# Antibody Fv variants against the FAD assembly factor SdhE

A lone tryptophan on an arginine-rich helix marks the site considered here on SdhE, an FAD assembly factor from Gammaproteobacteria. The binder is an antibody Fv.

Target sequence: MSEPGPRLRWQCRRGMRELDELLQGFLERGYAQLDESQRLAFERLLGTQDNLLLEYLMGRSVPKDSGTADVVAKIRHAAHS

Starting design: VH: EVQLVESGAEVKKPGSSVKVSCKASGYTSSEYFNHWVRQAPGQGLEWMGGIVRGLEDSYYAQKFQGRVTITADESTSTAYMELSSLRSEDTAVYYCARSSFLLPFQIYVWGQGTTVTVSS VL: QSALTQPASVSGSLGQSVTISCTGTSSMFYYYDYFSWYQQHPGKAPNLMIYETPRMSGVSNRFSGSKSGNTASLTISGLQAEDEADYYCSSWYGYPLLVFGGGTKLTVL

Predicted complex (target, then binder):
Amino acid sequence: MSEPGPRLRWQCRRGMRELDELLQGFLERGYAQLDESQRLAFERLLGTQDNLLLEYLMGRSVPKDSGTADVVAKIRHAAHS
Amino acid sequence: EVQLVESGAEVKKPGSSVKVSCKASGYTSSEYFNHWVRQAPGQGLEWMGGIVRGLEDSYYAQKFQGRVTITADESTSTAYMELSSLRSEDTAVYYCARSSFLLPFQIYVWGQGTTVTVSS
Amino acid sequence: QSALTQPASVSGSLGQSVTISCTGTSSMFYYYDYFSWYQQHPGKAPNLMIYETPRMSGVSNRFSGSKSGNTASLTISGLQAEDEADYYCSSWYGYPLLVFGGGTKLTVL
């Protein structure tokens, strides 16, 4: 089962409208397809400050860690679906 | 429908601690945000912190960090707020309040408040 | 000092409209997207009136909310005596921190 648990659903609620829409949309449309290492990278990404996280998800900056960068790309792809 | 019942009024001396309880009755979900909000006489509402029930993560306003502890007991449906190192400025009505798990800015039910008086 | 600024008081005559403003201060760490409004009568707990712009169930259609940038507004039309109360806005200013405005006393003339 790859459904997001309550802790993850809570961590995806940031109180910024753009972040909430991007992250909630990803939980709905893309999260289930992540493998275990991608889920761990997603959890690390959620530890990012909101302003920087928004820069990543809007495509204005790219994380240096390749695993995190891959998850950002998947979140951005899910936003266009 | 949920109702929040707070413990009774307290009179405390400076330097002591107070622990206010907030018991939920009626139907409740397993996951919600329990807030603590205070109001000094003639003053506005001041958010102190809260706890995510179901996860037991506690969050505190910076002003209260280090002096307030917010906990919960699932078996009794009761949340607690303990404020230490009390000062006269802590004299206030202390409200517990609840919002849904994913809408923490929507406080839809409030307790009636607990009056805490700090005097020598 | 609150991070949400409200006027200390507003007044209006019976049957008229008033608007109460709530403005968030700009900060790198804070972004005021979601606003709620609470009404508090003397000696009572606050009561949720408005979540963002939609009115809560059971709240009169005389109450409406709007938002532009970091400023939210509560408008009360057709003022009635029972509208005399304190009104508080609230918002997020960082995950998961909540803040209340300083409150606005509405006097009905």

Nothing here is measured in a laboratory: the structures are computed, and each effect is judged from the predicted interface. Numbering is sequential along each chain and follows no antibody scheme. Binder residues are labelled heavy or light, and all others belong to SdhE.

In the starting complex, loops from both chains surround target Trp10. The heavy chain also covers Pro6, Arg7 and Arg9, while the light chain lies along Gly15, Met16 and Arg17. Each step is compared with the current lead, initially the starting design.

## 1. Heavy L55Y

Heavy L55Y is predicted to impair binding. In CDR-H2, heavy Leu55 rests against Pro6, Arg7 and Trp10, and its backbone hydrogen-bonds to Arg7. The variant cannot be placed reliably, but a tyrosine ring may be too bulky for this niche.

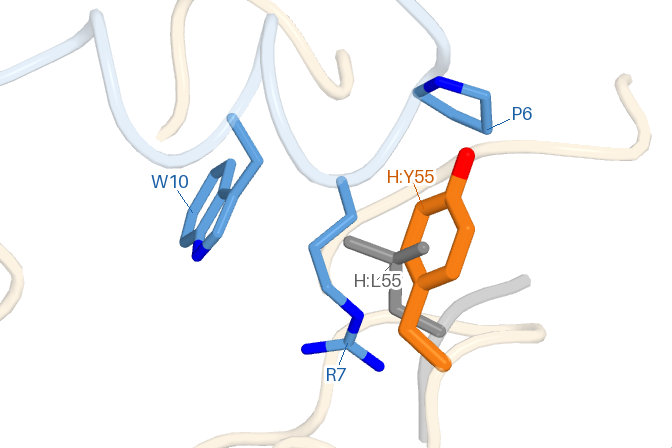
Heavy L55Y laid onto the earlier pose beside Pro6, Arg7 and Trp10, with the old side chain gray, the new one orange and target residues blue. These views use one predicted model apiece and draw its polar contacts as dashes; a bond that most other predictions lack is treated as absent in the text.

## 2. Heavy D57A

With heavy D57A, predicted affinity decreases sharply. Heavy Asp57, also in CDR-H2, forms a salt bridge with Arg7. Alanine has no charge to offer the arginine, which probably explains the loss, although the variant's pose is uncertain.

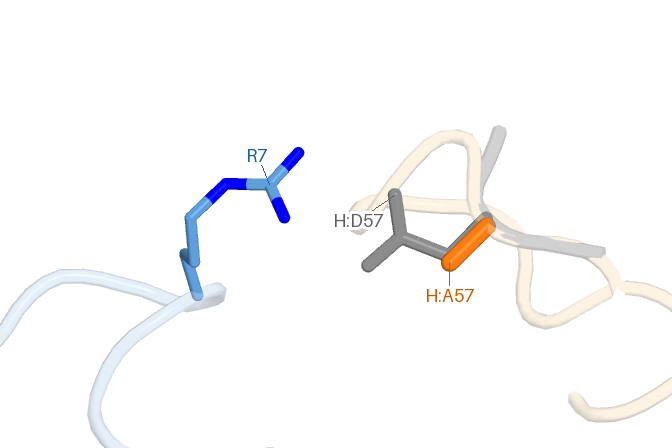
Heavy D57A laid onto the earlier pose, with target Arg7.

## 3. Heavy V52D and light Y31D

Together, heavy V52D and light Y31D are predicted to be harmful. Heavy Val52 in CDR-H2 touches Trp10, and light Tyr31 in CDR-L1 lies against Met16. No dependable complex emerges for the variant. Both replacements would put a carboxylate against a nonpolar surface, a likely cost that cannot be divided between them here.

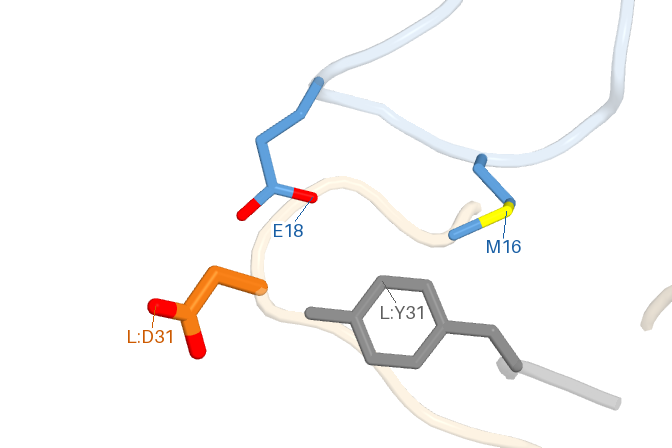
Light Y31D laid onto the earlier pose, with target Met16 and Glu18.

## 4. Heavy L55R

The heavy L55R variant is predicted to bind more weakly. Its position on the target is unresolved. Arginine would exchange leucine's compact packing against Pro6, Arg7 and Trp10 for a long, charged side chain that may fit poorly and repel Arg7.

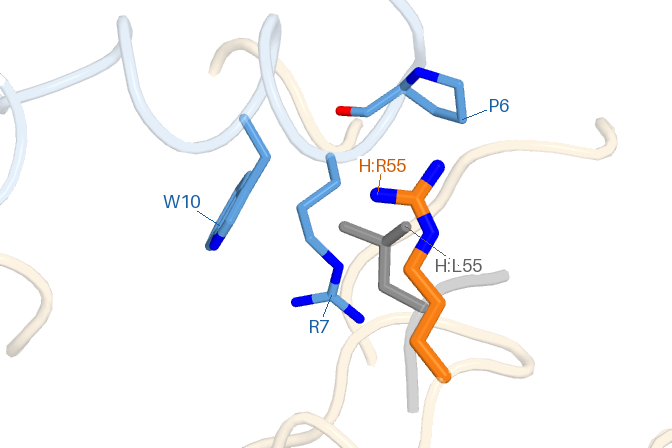
Heavy L55R laid onto the earlier pose, with target Pro6, Arg7 and Trp10.

## 5. Light Y31F

Predicted binding is reduced by light Y31F. Phenylalanine retains the ring that meets Met16, yet the variant has no well-defined pose. The missing hydroxyl makes no hydrogen bond to the target in the current lead, so the contacts do not explain this result.

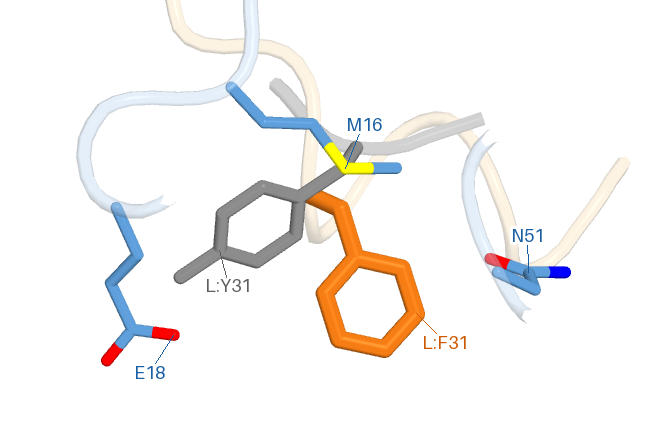
Light Y31F with target Met16, Glu18 and Asn51.

## 6. Heavy L55I and light Y34F

The combination of heavy L55I and light Y34F is predicted to be harmless, with no clear gain. Isoleucine, similar to leucine in size and character, preserves the packing against Pro6, Arg7 and Trp10 and the backbone hydrogen bond. In CDR-L1, light Phe34 still meets Gly15 and Arg17 but lacks the tyrosine's hydrogen bond to Asp20, suggesting that this bond is dispensable. The starting design remains the current lead.

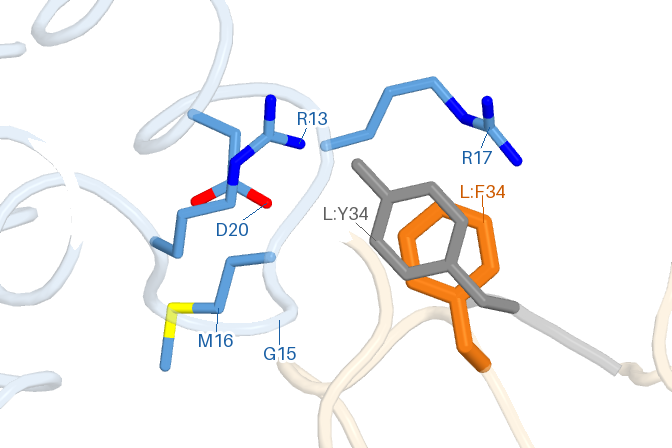
Light Y34F with target Arg13, Gly15, Met16, Arg17 and Asp20.

## 7. Heavy D57Q

Heavy D57Q is predicted to impair binding severely. Glutamine can form hydrogen bonds but cannot reproduce the salt bridge to Arg7, and the modelled complex is unreliable. Taken with the alanine result, this suggests that the position needs a negative charge and that polarity alone is insufficient.

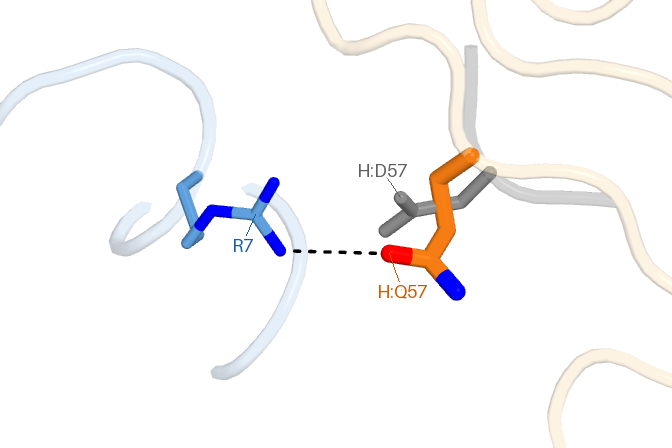
Heavy D57Q with target Arg7.

## 8. Light W92P

Predicted affinity increases with light W92P. This CDR-L3 position touches Gly15 as either tryptophan or proline, and the differences appear nearby. Heavy Phe105 gains contact with Arg14 and Gly15, and light Met28 reaches Asn51, while light Tyr34 loses its Arg17 contact and its hydrogen bond to Asp20. Removing the bulky indole may let neighbouring loops settle around the target's glycine. The variant becomes the current lead.

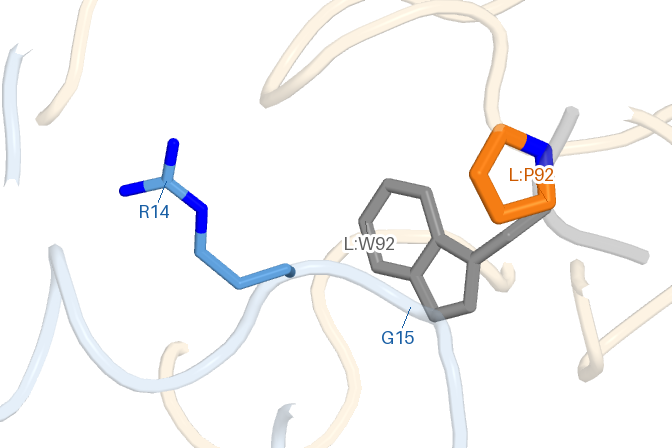
Light W92P with target Arg14 and Gly15.

## 9. Heavy F101L and light Y32D

With heavy F101L and light Y32D, predicted binding is greatly reduced. Heavy Phe101 in CDR-H3 spans Pro6 and Trp10, whereas leucine reaches only Trp10. Light Tyr32 in CDR-L1 lies against Gly15, Met16 and Asp50 and hydrogen-bonds to Asp50. Aspartate there keeps no stable contact, perhaps because Asp50 repels it.

The rest of CDR-L1 also changes partners. Light Tyr30 picks up Met16 and Leu54, and light Tyr31 trades Leu54 for Gly15, while light Met28 leaves Asn51 and light Asp33 loses its backbone hydrogen bond with Gly15. The loss of either aromatic ring, or both, could account for the outcome.

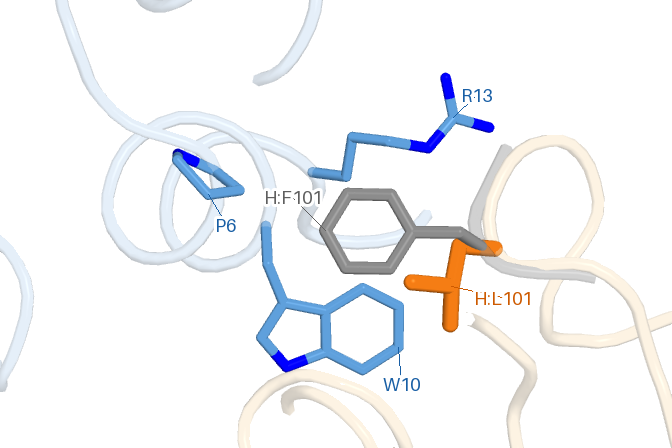
Heavy F101L with target Pro6, Trp10 and Arg13.

## 10. Heavy F33T

The replacement heavy F33T is predicted to be harmful. Heavy Phe33 in CDR-H1 forms part of the wall around Trp10, which threonine only grazes. The shorter side chain probably leaves the indole less well covered.

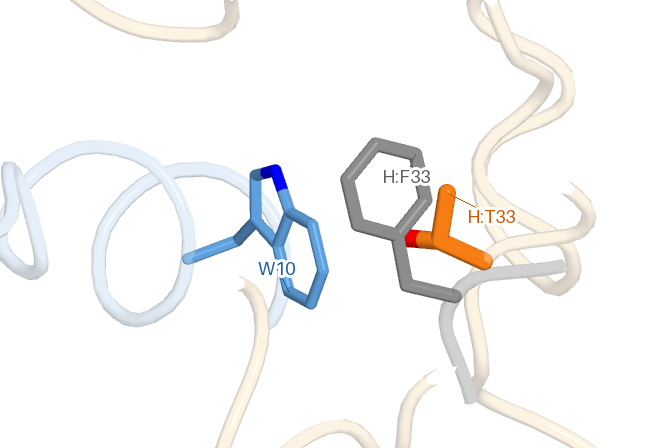
Heavy F33T with target Trp10.

## 11. Heavy D57Q

Made in the lead that carries light W92P, heavy D57Q greatly decreases predicted affinity. The salt bridge to Arg7 gives way to a glancing contact from glutamine. The agreement with step 7 suggests that the charge pair matters in both backgrounds.

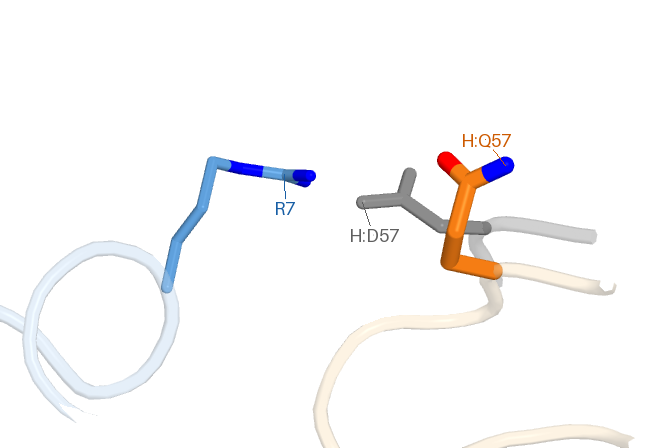
Heavy D57Q with target Arg7.

## 12. Heavy L55R and light D33G

A variant with heavy L55R and light D33G is predicted to bind far more weakly. In the current lead, heavy Leu55 covers Pro6, Arg7 and Trp10. Light Asp33 in CDR-L1 pairs backbone to backbone with Gly15, rests on Arg17 and hydrogen-bonds to that residue's backbone. The new pose is too uncertain to interpret. Arginine alone is unfavorable in step 4, and glycine may add to the cost by removing a side chain and loosening the loop.

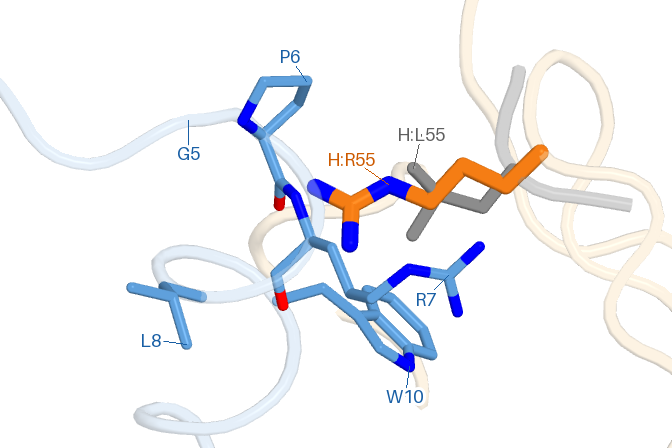
Heavy L55R laid onto the earlier pose, with target Gly5, Pro6, Arg7, Leu8 and Trp10.

## 13. Light Y31P

Light Y31P reduces predicted binding. Light Tyr31 now lies against both Met16 and Leu54, while proline makes no lasting target contact. Light Met28 also leaves Asn51 and light Tyr32 stops packing against Asp50, although light Tyr95 gains a hydrogen bond to the Gln11 backbone. Proline probably uncovers the hydrophobic patch and may also distort CDR-L1.

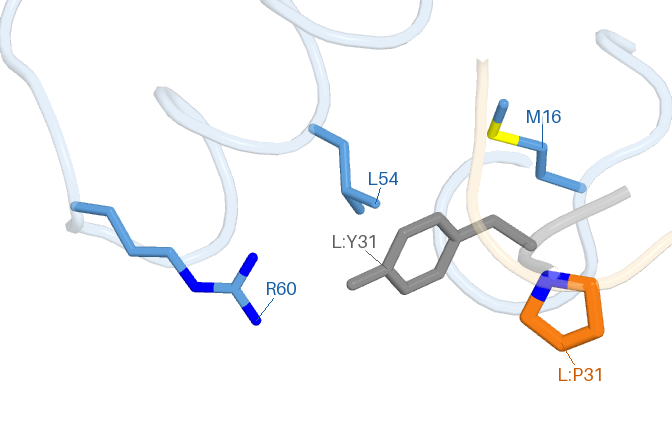
Light Y31P with target Met16, Leu54 and Arg60.

## 14. Heavy V52D

On its own, heavy V52D is predicted to be very harmful. Valine provides a nonpolar surface for Trp10, and with aspartate the Fv finds no convincing placement. Burying a carboxylate beside the indole would strip away its water with little compensation, a plausible reason both here and in step 3.

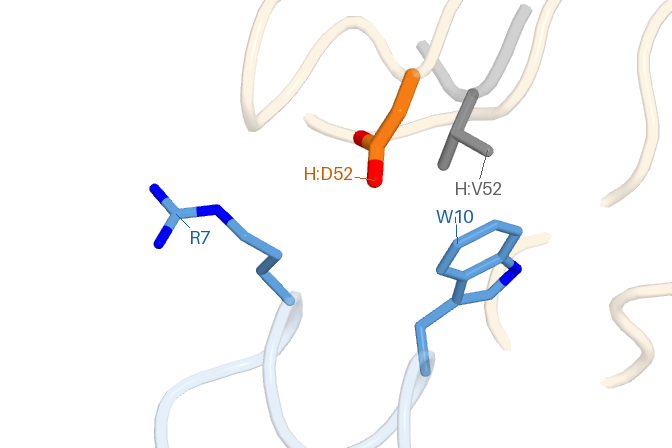
Heavy V52D with target Arg7 and Trp10.

## 15. Heavy E31M

Heavy E31M is predicted to improve binding. Heavy Glu31 in CDR-H1 forms a salt bridge with Arg9 in the starting design, but in the current lead it merely brushes Pro6. Methionine packs against that proline, and its flexible, nonpolar side chain is probably a better match for the ring. The replacement is carried forward with light W92P.

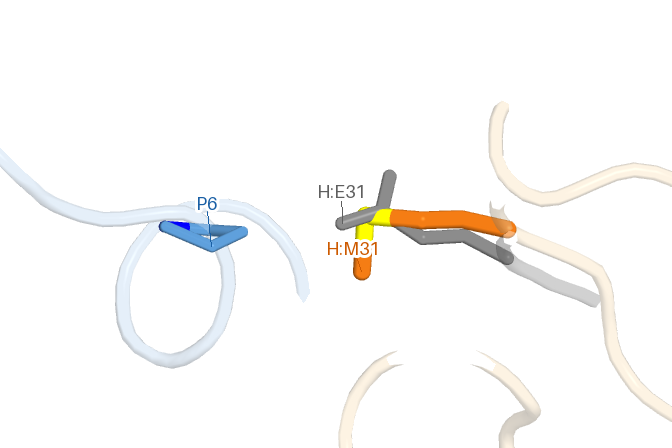
Heavy E31M with target Pro6.

## 16. Heavy L55Q and light Y95E

Predicted affinity decreases steeply with heavy L55Q and light Y95E. Light Tyr95 in CDR-L3 lies against Trp10, Gln11 and Arg14, and hydrogen-bonds to Trp10 and, through its backbone, to Asp50. Heavy Leu55 covers Pro6, Arg7 and Trp10. The variant yields no trustworthy pose. Both replacements remove nonpolar surface around Trp10, and glutamate may also repel Asp50, but their effects are not separated.

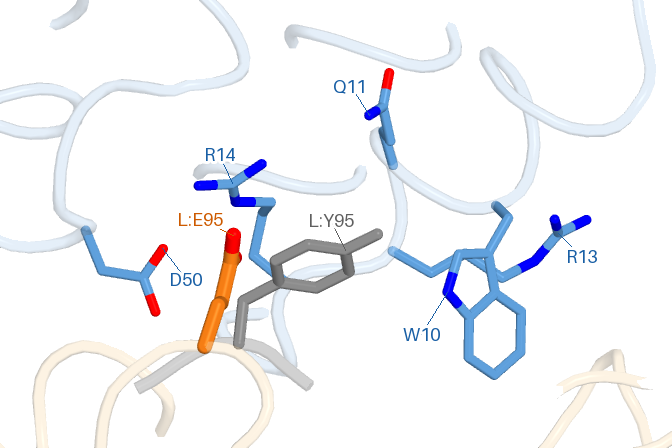
Light Y95E laid onto the earlier pose, with target Trp10, Gln11, Arg13, Arg14 and Asp50.

## 17. Light Y34K/Y95F

The light Y34K/Y95F variant is predicted to bind more tightly. Light Phe95 gives up the hydrogen bond to Trp10, keeps the tyrosine's other contacts and adds one with Arg13. Light Lys34 retains Gly15 but no longer touches Arg17. Elsewhere, light Met28 gains Met16, and light Glu52 loses its salt bridge to Arg17. The added packing may outweigh the lost polar interactions, though neither replacement can be credited alone. Both enter the current lead.

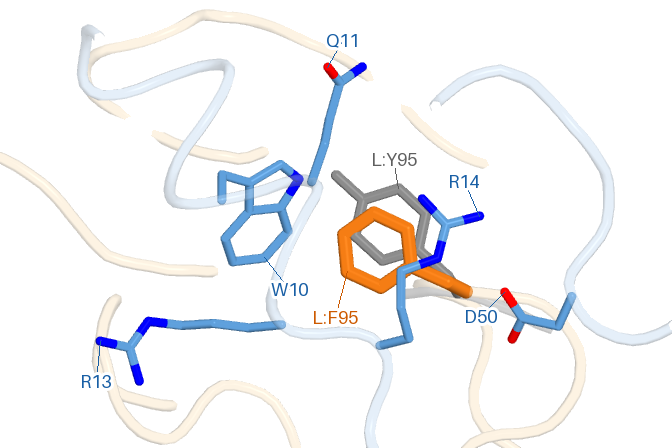
Light Y95F with target Trp10, Gln11, Arg13, Arg14 and Asp50.

## 18. Light D33L

Light D33L is predicted to impair binding. Leucine rests on Met16, abandoning the aspartate's contact with Arg17 and its hydrogen bonds to the Gly15 and Arg17 backbones. Light Met28 and light Tyr31 both lose Met16, and the former also loses Asn51. In return, heavy Pro104 meets Arg13, light Phe29 meets Asn51, and light Tyr32 pairs with the Arg17 backbone. These gains apparently fall short, suggesting that aspartate helps align CDR-L1 with the target loop. The replacement is not kept.

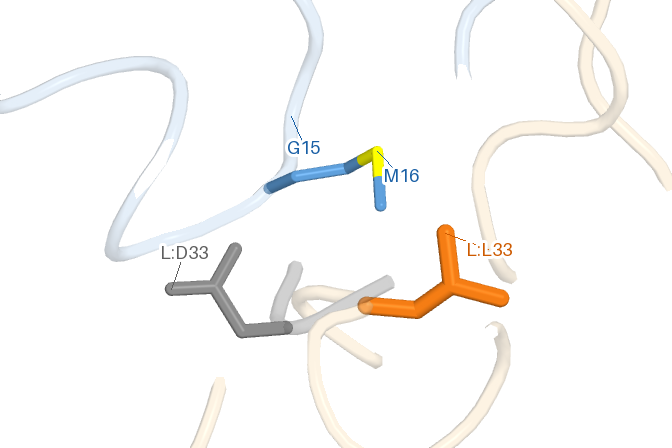
Light D33L with target Gly15 and Met16, the old binder laid onto the new pose.

## The resulting design and what the predictions favor

The best design in the series is that of step 17, carrying heavy E31M and light Y34K/W92P/Y95F. Its predicted binding is greatly improved over the start, and its interface is modelled with confidence.

Final design: VH: EVQLVESGAEVKKPGSSVKVSCKASGYTSSMYFNHWVRQAPGQGLEWMGGIVRGLEDSYYAQKFQGRVTITADESTSTAYMELSSLRSEDTAVYYCARSSFLLPFQIYVWGQGTTVTVSS VL: QSALTQPASVSGSLGQSVTISCTGTSSMFYYYDKFSWYQQHPGKAPNLMIYETPRMSGVSNRFSGSKSGNTASLTISGLQAEDEADYYCSSPYGFPLLVFGGGTKLTVL

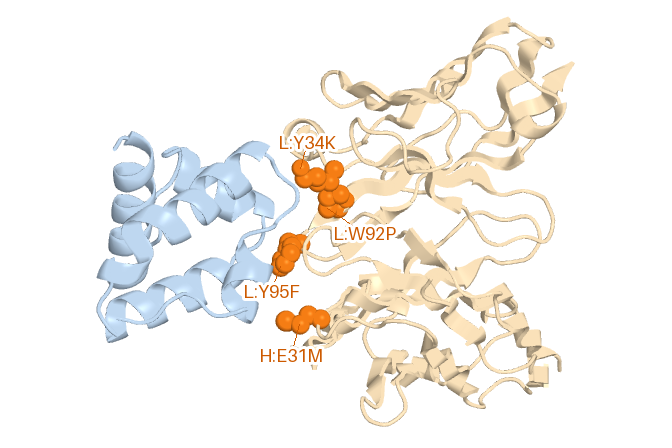
The whole final complex, with SdhE pale blue, the Fv pale orange and side chains that differ from the start as orange spheres.

The predictions favor a largely nonpolar enclosure for Trp10, built from heavy Phe33, Val52, Leu55, Phe101 and Pro104 and from light Phe95 and Pro96, with a hydrogen bond from heavy Tyr59. Heavy position 55 appears to suit a medium-sized aliphatic side chain, and light position 95 an aromatic ring that need not carry a hydroxyl. At the rim, Arg7 calls for the negative charge of heavy Asp57, while Pro6 is better served by methionine than glutamate at heavy position 31.

Along the target loop, the favored arrangement has a compact proline at light position 92, with heavy Phe105 against Arg14 and Gly15. Tyrosines at light positions 31 and 32 cover Met16 and its neighbours, and light Asp33 hydrogen-bonds to the target backbone. Light position 34 seems more tolerant, although it is varied only alongside other replacements.

The predictions argue against neutralizing heavy Asp57, placing tyrosine or arginine at heavy position 55, shrinking the aromatic residues around Trp10, and disturbing light positions 31 to 33. Despite the site's many arginines, they also argue against adding acidic residues where these would face the nonpolar surfaces around Trp10 or, less certainly, Met16.